# Side-chain swaps in a minibinder against Serratia fonticola ThrH

The binder covered a surface of helices and loops on ThrH, a bifunctional phosphoserine phosphatase/homoserine phosphotransferase. This surface included a polar helical face, an adjoining nonpolar patch, a hydrophobic pocket and a loop with accessible backbone groups. All structures and binding effects described here were computed, not measured in a laboratory.

Target sequence: MKFACIDMEGVLIPEIWPFLAQKTGLPTLSRTTREEPDYNKLVINRIETLNNNNLKSSDIVREISKLTILPGALEFITQLRKSHRVILVSDVFQQMAMPFLSAPRDPELRCHYFKCDVNGFISSAEYSRQHGKIDVINEIRESRPNSKILAVGDAYNDIEMINNADKGFLFRPSTETVESAGNIKIVQSYTEILESINN

Starting binder, 84 residues: SRIEEFVAAFQRFKEEGGNDRDDLLAFRRSYLSILADGDGDDDDDDERIRRRIKQVENFTAEELIVFIDILIRRYDEGENLFFR

Folding the sequences together gives this model.
Amino acid sequence: MKFACIDMEGVLIPEIWPFLAQKTGLPTLSRTTREEPDYNKLVINRIETLNNNNLKSSDIVREISKLTILPGALEFITQLRKSHRVILVSDVFQQMAMPFLSAPRDPELRCHYFKCDVNGFISSAEYSRQHGKIDVINEIRESRPNSKILAVGDAYNDIEMINNADKGFLFRPSTETVESAGNIKIVQSYTEILESINN
Amino acid sequence: SRIEEFVAAFQRFKEEGGNDRDDLLAFRRSYLSILADGDGDDDDDDERIRRRIKQVENFTAEELIVFIDILIRRYDEGENLFFR
Repeated sequence: MKFACIDMEGVLIPEIWPFLAQKTGLPTLSRTTREEPDYNKLVINRIETLNNNNLKSSDIVREISKLTILPGALEFITQLRKSHRVILVSDVFQQMAMPFLSAPRDPELRCHYFKCDVNGFISSAEYSRQHGKIDVINEIRESRPNSKILAVGDAYNDIEMINNADKGFLFRPSTETVESAGNIKIVQSYTEILESINN
Repeated sequence: SRIEEFVAAFQRFKEEGGNDRDDLLAFRRSYLSILADGDGDDDDDDERIRRRIKQVENFTAEELIVFIDILIRRYDEGENLFFR
């Protein structure tokens, strides 16, 4: 069986936190793992920023709902699902992802979860994995040891997952991410990925 | 139509001040069932619906209301549902 582990932000959807930073006027929300490699610290800072500005989980979800998927992403996933079981693997949170996942047949998503207090403010993050996106690769190999795994991401936190897949791509990575990419294939279009897997 | 009946029922629920999480999850399940019938017949649709409900089972009532509002808006506007 063939699996495809596909990142969301920067691959299928826009980056959410920079968008929220713009919409709320809170520029610290635009920081990413480039500025703070410790993801837990980054998330704690985002939660504190939201709470200090009286923004509930539902408030940011309404703003996120104004985003749409990247041009070509729907066709890419549609074509990929003809030959692969697609699993979306993301460091986003369920609340932030739900505006993009509305139908029963949407792909499976592996991501994190925001816990909210009684007033609807985000109080903490519940993480779905211990070691990063590679945990999803390891789960697939443990349950289906003969499977072939494709991985696609765009950023630092995707590199380990990509390197541990049978085939992997960095999709439109930043210059900084390219510096850490080693021998990973870099692509600028979904067509490049689809042509490579159809060989 | 089933979707028009769903939208009317959800709007009445909100107008009456409804915010019970179990009622909101039932609205989510009803919406998913409508989408499954429109996407054709598939025996796995019940399992897919159950997984989608599990994804949101711990959402607050406010989050569930916003989520259902977004689903209705996107359907009404003809926006592509992500990945269908």

Each mutant was made from, and compared with, the best design so far, called the template. All swaps were in the binder.

## The binder's tail and the surrounding interface

The first mutant changed phenylalanine 59 to leucine, glutamate 63 to aspartate, arginine 74 to lysine and phenylalanine 83 to alanine, which greatly impaired predicted binding. In the loop before helix 4, Leu59 kept target Met98 but lost Gln94, Gln95 and Tyr113. Within that helix, Asp63 still bonded to target Ser57, whereas Lys74 lost arginine's hydrogen bonds to the target backbone. Ala83, in the tail, vacated the pocket around target Leu12 and Ile77, and the binder shifted.

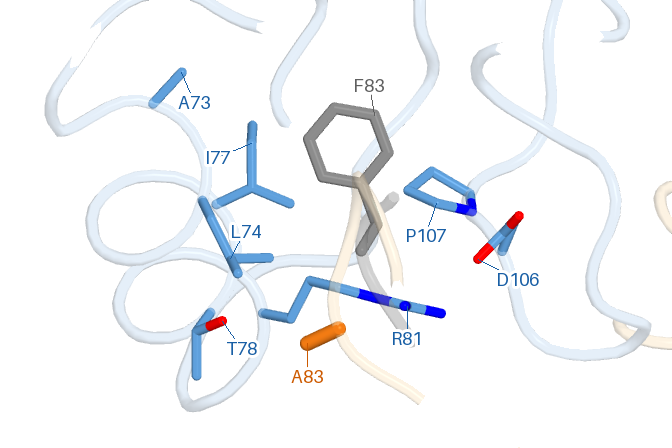
Phenylalanine 83 to alanine near target Ile77, Arg81 and Pro107, with the old side chain gray, the new one orange and target residues blue. Dashes in these pictures mark polar contacts in a single prediction; some don't hold up in repeat predictions, and the text doesn't count them.

After leucine 32 to phenylalanine, phenylalanine 67 to glutamine, isoleucine 70 to alanine and arginine 84 to tryptophan, modelled binding moved downward. Phe32 in helix 2 and the terminal Trp84 added packing around target Pro104. In helix 4, however, Gln67 traded target Met98 for a backbone hydrogen bond, and Ala70 no longer reached target Pro99. The lost nonpolar contact may have outweighed the additions.

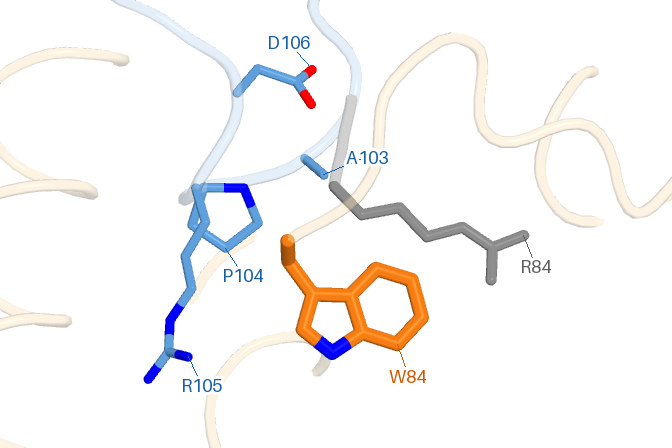
Arginine 84 to tryptophan beside target Ala103, Pro104, Arg105 and Asp106.

The mutant with aspartate 69 to glutamate and leucine 81 to proline showed reduced predicted binding. Glu69 in helix 4 preserved the salt bridge to target Arg62, but Pro81 in the tail lost leucine's contact with target Ser102. Binder Asp45 also lost its salt bridge to target Arg105.

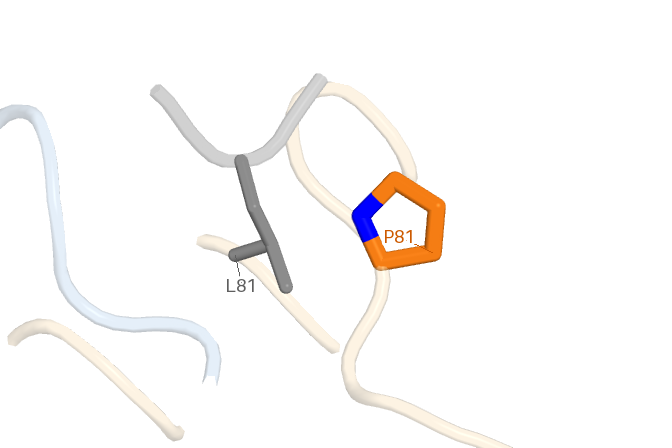
Leucine 81 to proline, with the old binder laid onto the new pose and no target residue close enough to draw.

Isoleucine 49 to leucine, phenylalanine 67 to valine, aspartate 69 to arginine and phenylalanine 82 to tryptophan amounted to a large predicted loss. Leu49 in helix 3 left target Pro104, Val67 retained Met98, and the charge reversal at 69 removed the bridge to Arg62. The binder shifted, and Trp82 in the tail lost target Leu12 and Ile13 while gaining other neighbours, suggesting that the larger ring fitted the pocket differently.

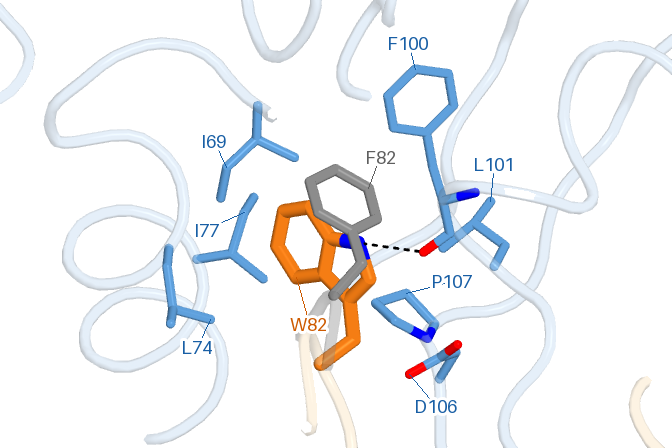
Phenylalanine 82 to tryptophan among target Ile69, Leu74, Ile77, Phe100 and Leu101.

Swapped into the template, asparagine 58 to arginine, glutamate 63 to aspartate, asparagine 80 to phenylalanine and phenylalanine 83 to alanine boosted predicted binding. In the loop before helix 4, Arg58 kept the backbone hydrogen bond with target Tyr113, lay against that residue and formed a salt bridge with Glu126. Asp63 exchanged target Gln95 for the Ser58 backbone, and Phe80 in the tail only grazed Leu74. As Ala83 withdrew, binder Phe82 took over target Ile77 and Pro107. This mutant became the template. It shared the swaps at 63 and 83 with the first mutant, casting suspicion for that earlier loss on Leu59 and Lys74.

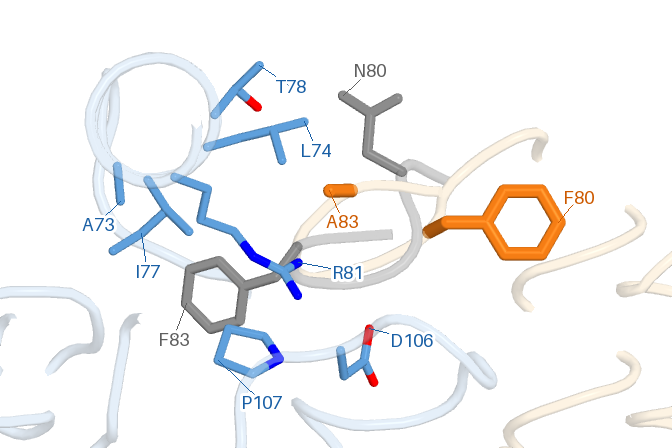
Phenylalanine 83 to alanine and asparagine 80 to phenylalanine near target Leu74, Ile77 and Arg81.

## Helices 3 and 4 and their neighbours

With arginine 52 to lysine, valine 66 to alanine, aspartate 69 to glutamate and glutamate 77 to alanine, modelled binding moved neither up nor down appreciably. Lys52 in helix 3 gave up hydrogen bonds to the target backbone but lay against Pro104. In helix 4, Ala66 lost target Val61, Glu69 kept Arg62, and position 77 stayed out of contact. New contacts from binder Ile70 and Ala83 may have compensated, and the template was retained.

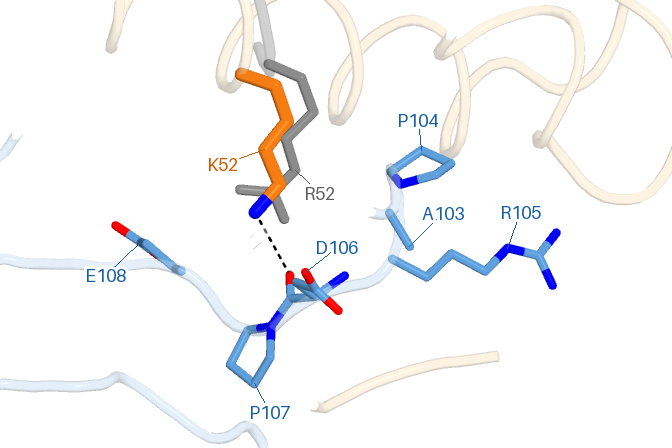
Arginine 52 to lysine beside the target loop from Ala103 to Pro107.

The mutant carrying arginine 52 to glycine and phenylalanine 59 to leucine showed weaker predicted binding. Unlike lysine, Gly52 offered the target loop no contact, and glycine can also destabilize a helix. Leu59 lost target Gln94 and Tyr113, so either swap could have been responsible.

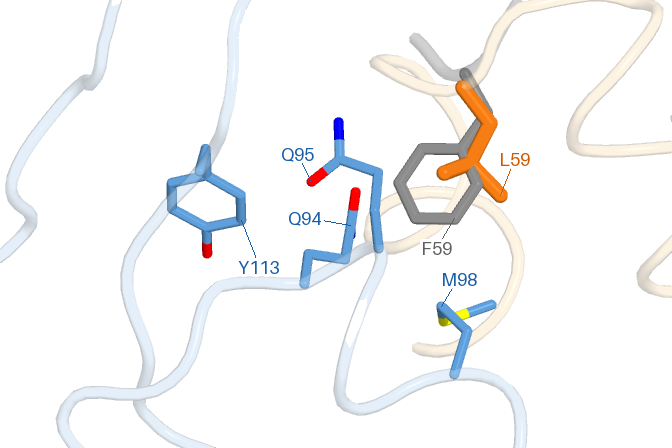
Phenylalanine 59 to leucine near target Gln94, Gln95, Met98 and Tyr113.

Glutamate 62 to arginine, phenylalanine 67 to histidine, leucine 71 to methionine and phenylalanine 82 to tyrosine were a severe loss in the prediction. The binder could not be placed reliably, leaving its new contacts unknown. In the template, Glu62, Phe67 and Leu71 of helix 4 had met target Lys56, Met98 and Ser102, respectively. Charge repulsion at 62 and added polarity at 67 and 82 were plausible causes.

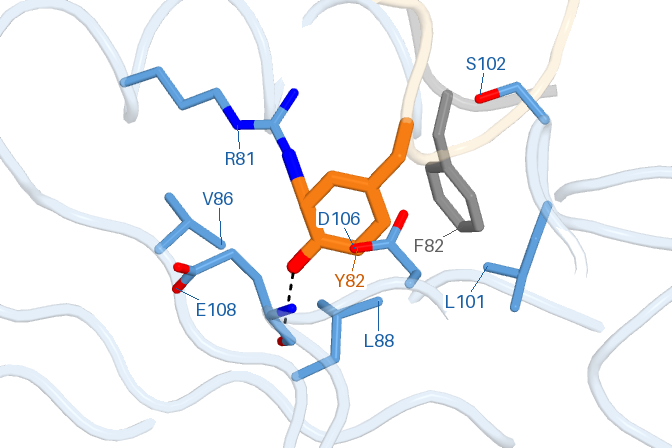
Phenylalanine 82 to tyrosine, drawn with target Arg81, Leu88, Leu101 and Asp106.

Introducing arginine 48 to phenylalanine, glutamine 55 to glutamate, valine 56 to methionine and leucine 71 to alanine did little to predicted binding. In helix 3, Phe48 kept target Pro104 and Arg105 without the like-charge pairing, Glu55 remained marginal, and Met56 still covered target Met98. Ala71 lost target Ser102. These positions appeared tolerant, although opposing effects could have cancelled, and no swap was kept.

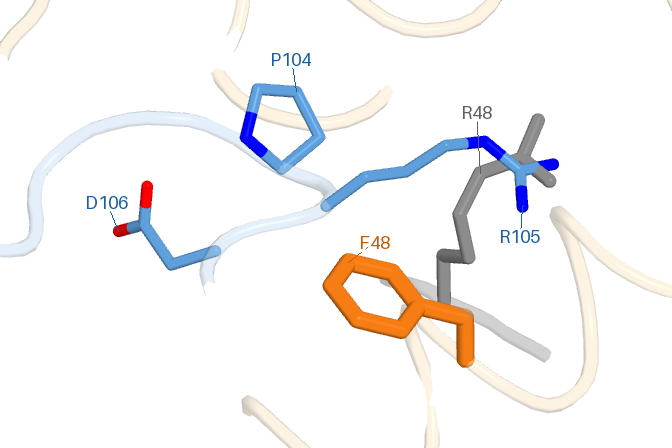
Arginine 48 to phenylalanine beside target Pro104, Arg105 and Asp106.

Following leucine 35 to phenylalanine and phenylalanine 67 to tryptophan, computed binding fell sharply. Phe35 in helix 2 retained target Pro104 but lost Ala103. Trp67 still reached target Met98, while binder Val56 no longer did. Crowding by the larger rings was possible, but these modest contact changes did not explain so large a drop.

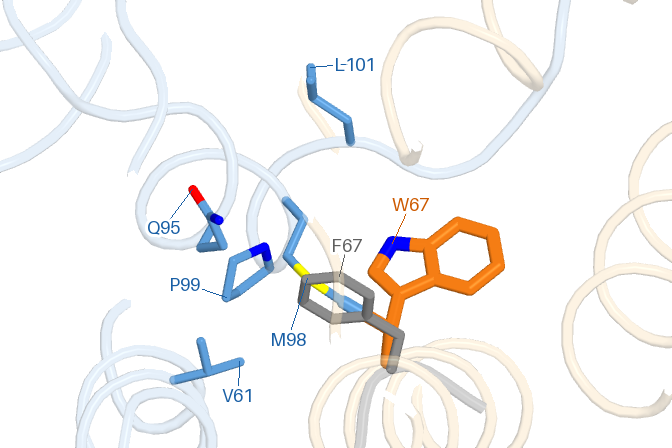
Phenylalanine 67 to tryptophan near target Val61, Gln95, Met98 and Pro99.

## The Arg105 loop and the pocket

The mutant with glycine 38 to glutamate and alanine 83 to tyrosine showed improved predicted binding. Where alanine had only skimmed the surface, Tyr83 lay against target Arg105 and hydrogen-bonded to it, a pairing suited to a ring bearing a hydroxyl. The backbone of binder Gly40 also engaged that arginine. Position 38 touched the target neither before nor after, though glutamate might have steadied helix 2. Both swaps entered the template.

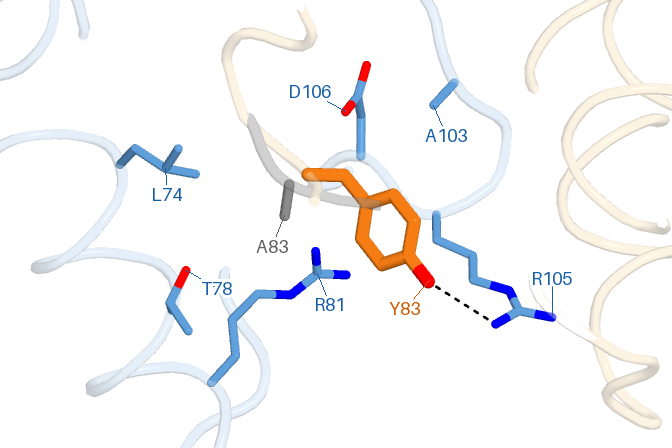
Alanine 83 to tyrosine near target Arg81, Ala103, Arg105 and Asp106.

Glutamine 11 to glutamate with phenylalanine 82 to leucine proved a major predicted loss. Position 11, in helix 1, stayed clear of the target. Leu82 held target Ile69 and Leu101 but lost Leu12, Ile77, Phe100 and Pro107, so an underfilled pocket was the likelier cause.

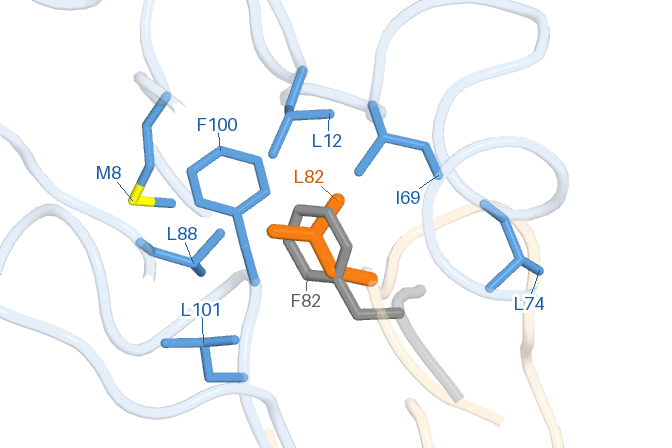
Phenylalanine 82 to leucine among target Leu12, Ile69, Phe100 and Leu101.

Placed in the template, phenylalanine 67 to tyrosine and leucine 81 to proline left predicted binding about the same. Tyr67 kept target Met98 and added a hydrogen bond to the Leu101 backbone, while other contacts with Arg105 were lost. Pro81 preserved leucine's packing against target Ile69 and Phe100, suggesting that its effect depended on context. Neither swap was carried forward.

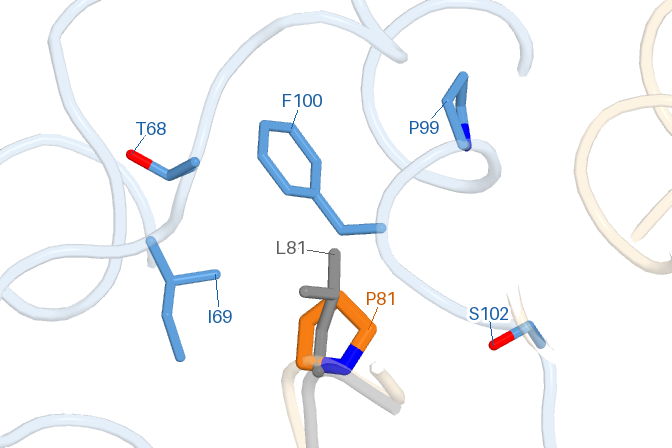
Leucine 81 to proline near target Ile69, Pro99 and Phe100.

With leucine 32 to tyrosine, arginine 51 to leucine, phenylalanine 67 to arginine and phenylalanine 82 to lysine, modelled binding dropped steeply. No dependable binding arrangement emerged. Leu32 had rested on target Ala103 and Pro104, whereas Arg51 in helix 3 had made no lasting contact. Charges at the nonpolar sites of 67 and 82 were the likeliest liabilities.

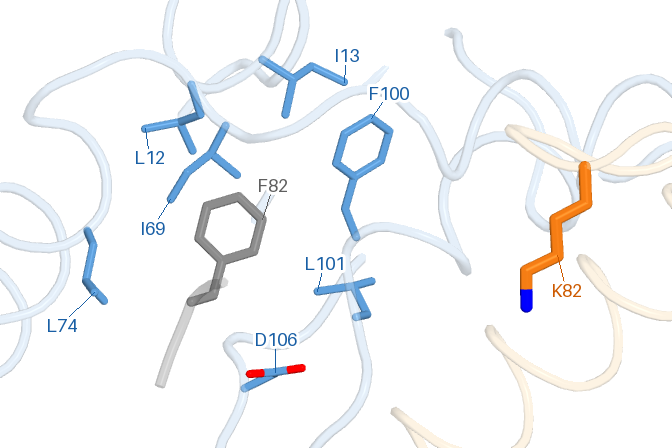
Phenylalanine 82 to lysine, with the mutant laid onto the earlier pose among target Leu12, Ile69, Phe100 and Leu101.

## The Tyr113 patch and the polar face

The mutant pairing phenylalanine 59 to leucine with phenylalanine 67 to tyrosine showed greatly reduced predicted binding. Leu59 lost target Met98 and Tyr113, and binder Arg58 lost its backbone bond to the latter. Tyr67 made the same contacts as when it had been tolerated, pointing to the missing ring at 59.

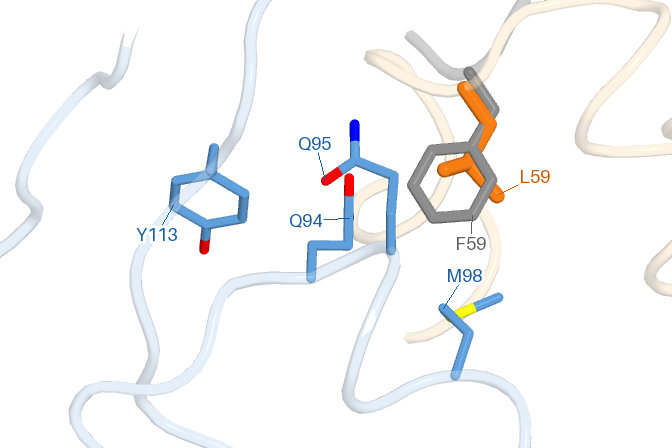
Phenylalanine 59 to leucine beside target Gln94, Gln95, Met98 and Tyr113.

Arginine 52 to serine, valine 56 to phenylalanine, glutamate 62 to serine and valine 66 to glutamate added up to a heavy predicted loss. Phe56 kept target Met98, and Glu66 gained a salt bridge to Arg62. The short serines, however, lost the target loop backbone at 52 and the Lys56 bridge at 62. The tail also loosened its hold, so the cause could not be isolated.

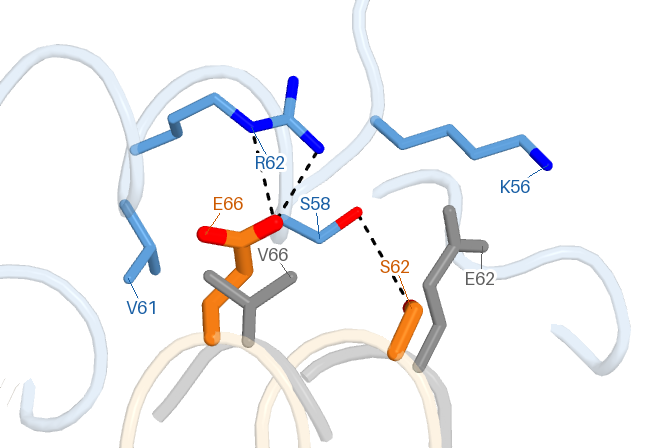
Valine 66 to glutamate and glutamate 62 to serine near target Lys56, Ser58, Val61 and Arg62.

Swapped in together, glutamine 55 to serine, threonine 60 to arginine, arginine 73 to tyrosine and phenylalanine 82 to tyrosine strongly impaired predicted binding. Ser55 remained marginal, and Arg60, in the loop before helix 4, moved from target Cys116 to the Asp117 and Val118 backbone. Tyr73 in helix 4 lost the bond to target Ser65. Tyr82 left the pocket entirely, perhaps because its hydroxyl was costly to bury.

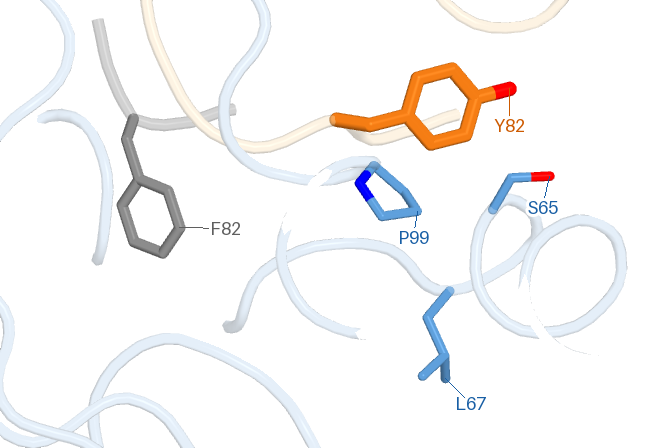
Phenylalanine 82 to tyrosine, with the old binder laid onto the new pose and target Ser65, Leu67 and Pro99 drawn.

## What the target surface favored

The best design carried Glu38, Arg58, Asp63, Phe80 and Tyr83. It had a confidently modelled interface and far better predicted binding than the starting binder.

Final binder: SRIEEFVAAFQRFKEEGGNDRDDLLAFRRSYLSILADEDGDDDDDDERIRRRIKQVERFTAEDLIVFIDILIRRYDEGEFLFYR

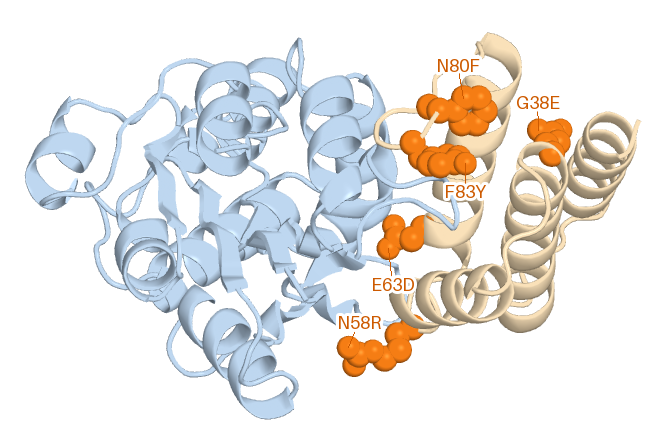
The final complex, with the target pale blue, the binder pale orange and side chains that differ from the start as orange spheres.

The predictions most clearly favored phenylalanine at binder position 82, in the pocket lined by target Leu12, Ile69, Phe100 and Leu101, and at 59, against target Met98 and Tyr113. Every mutant that replaced either fared worse, although always alongside other swaps. Binder position 67 suited phenylalanine or tyrosine over target Met98.

Around these anchors, the predictions favored binder Arg58 near target Glu126, Tyr83 against Arg105, and acidic residues at 62 and 63 facing Lys56 and Ser57. Arginines at binder 73 and 74, and a long basic side chain at 52, suited the target's exposed backbone. The changes to avoid were smaller, larger or more polar residues at 82, leucine at 59, charge or extra bulk at 67, very short residues at 52, and reversed charges opposite target Lys56 and Arg62.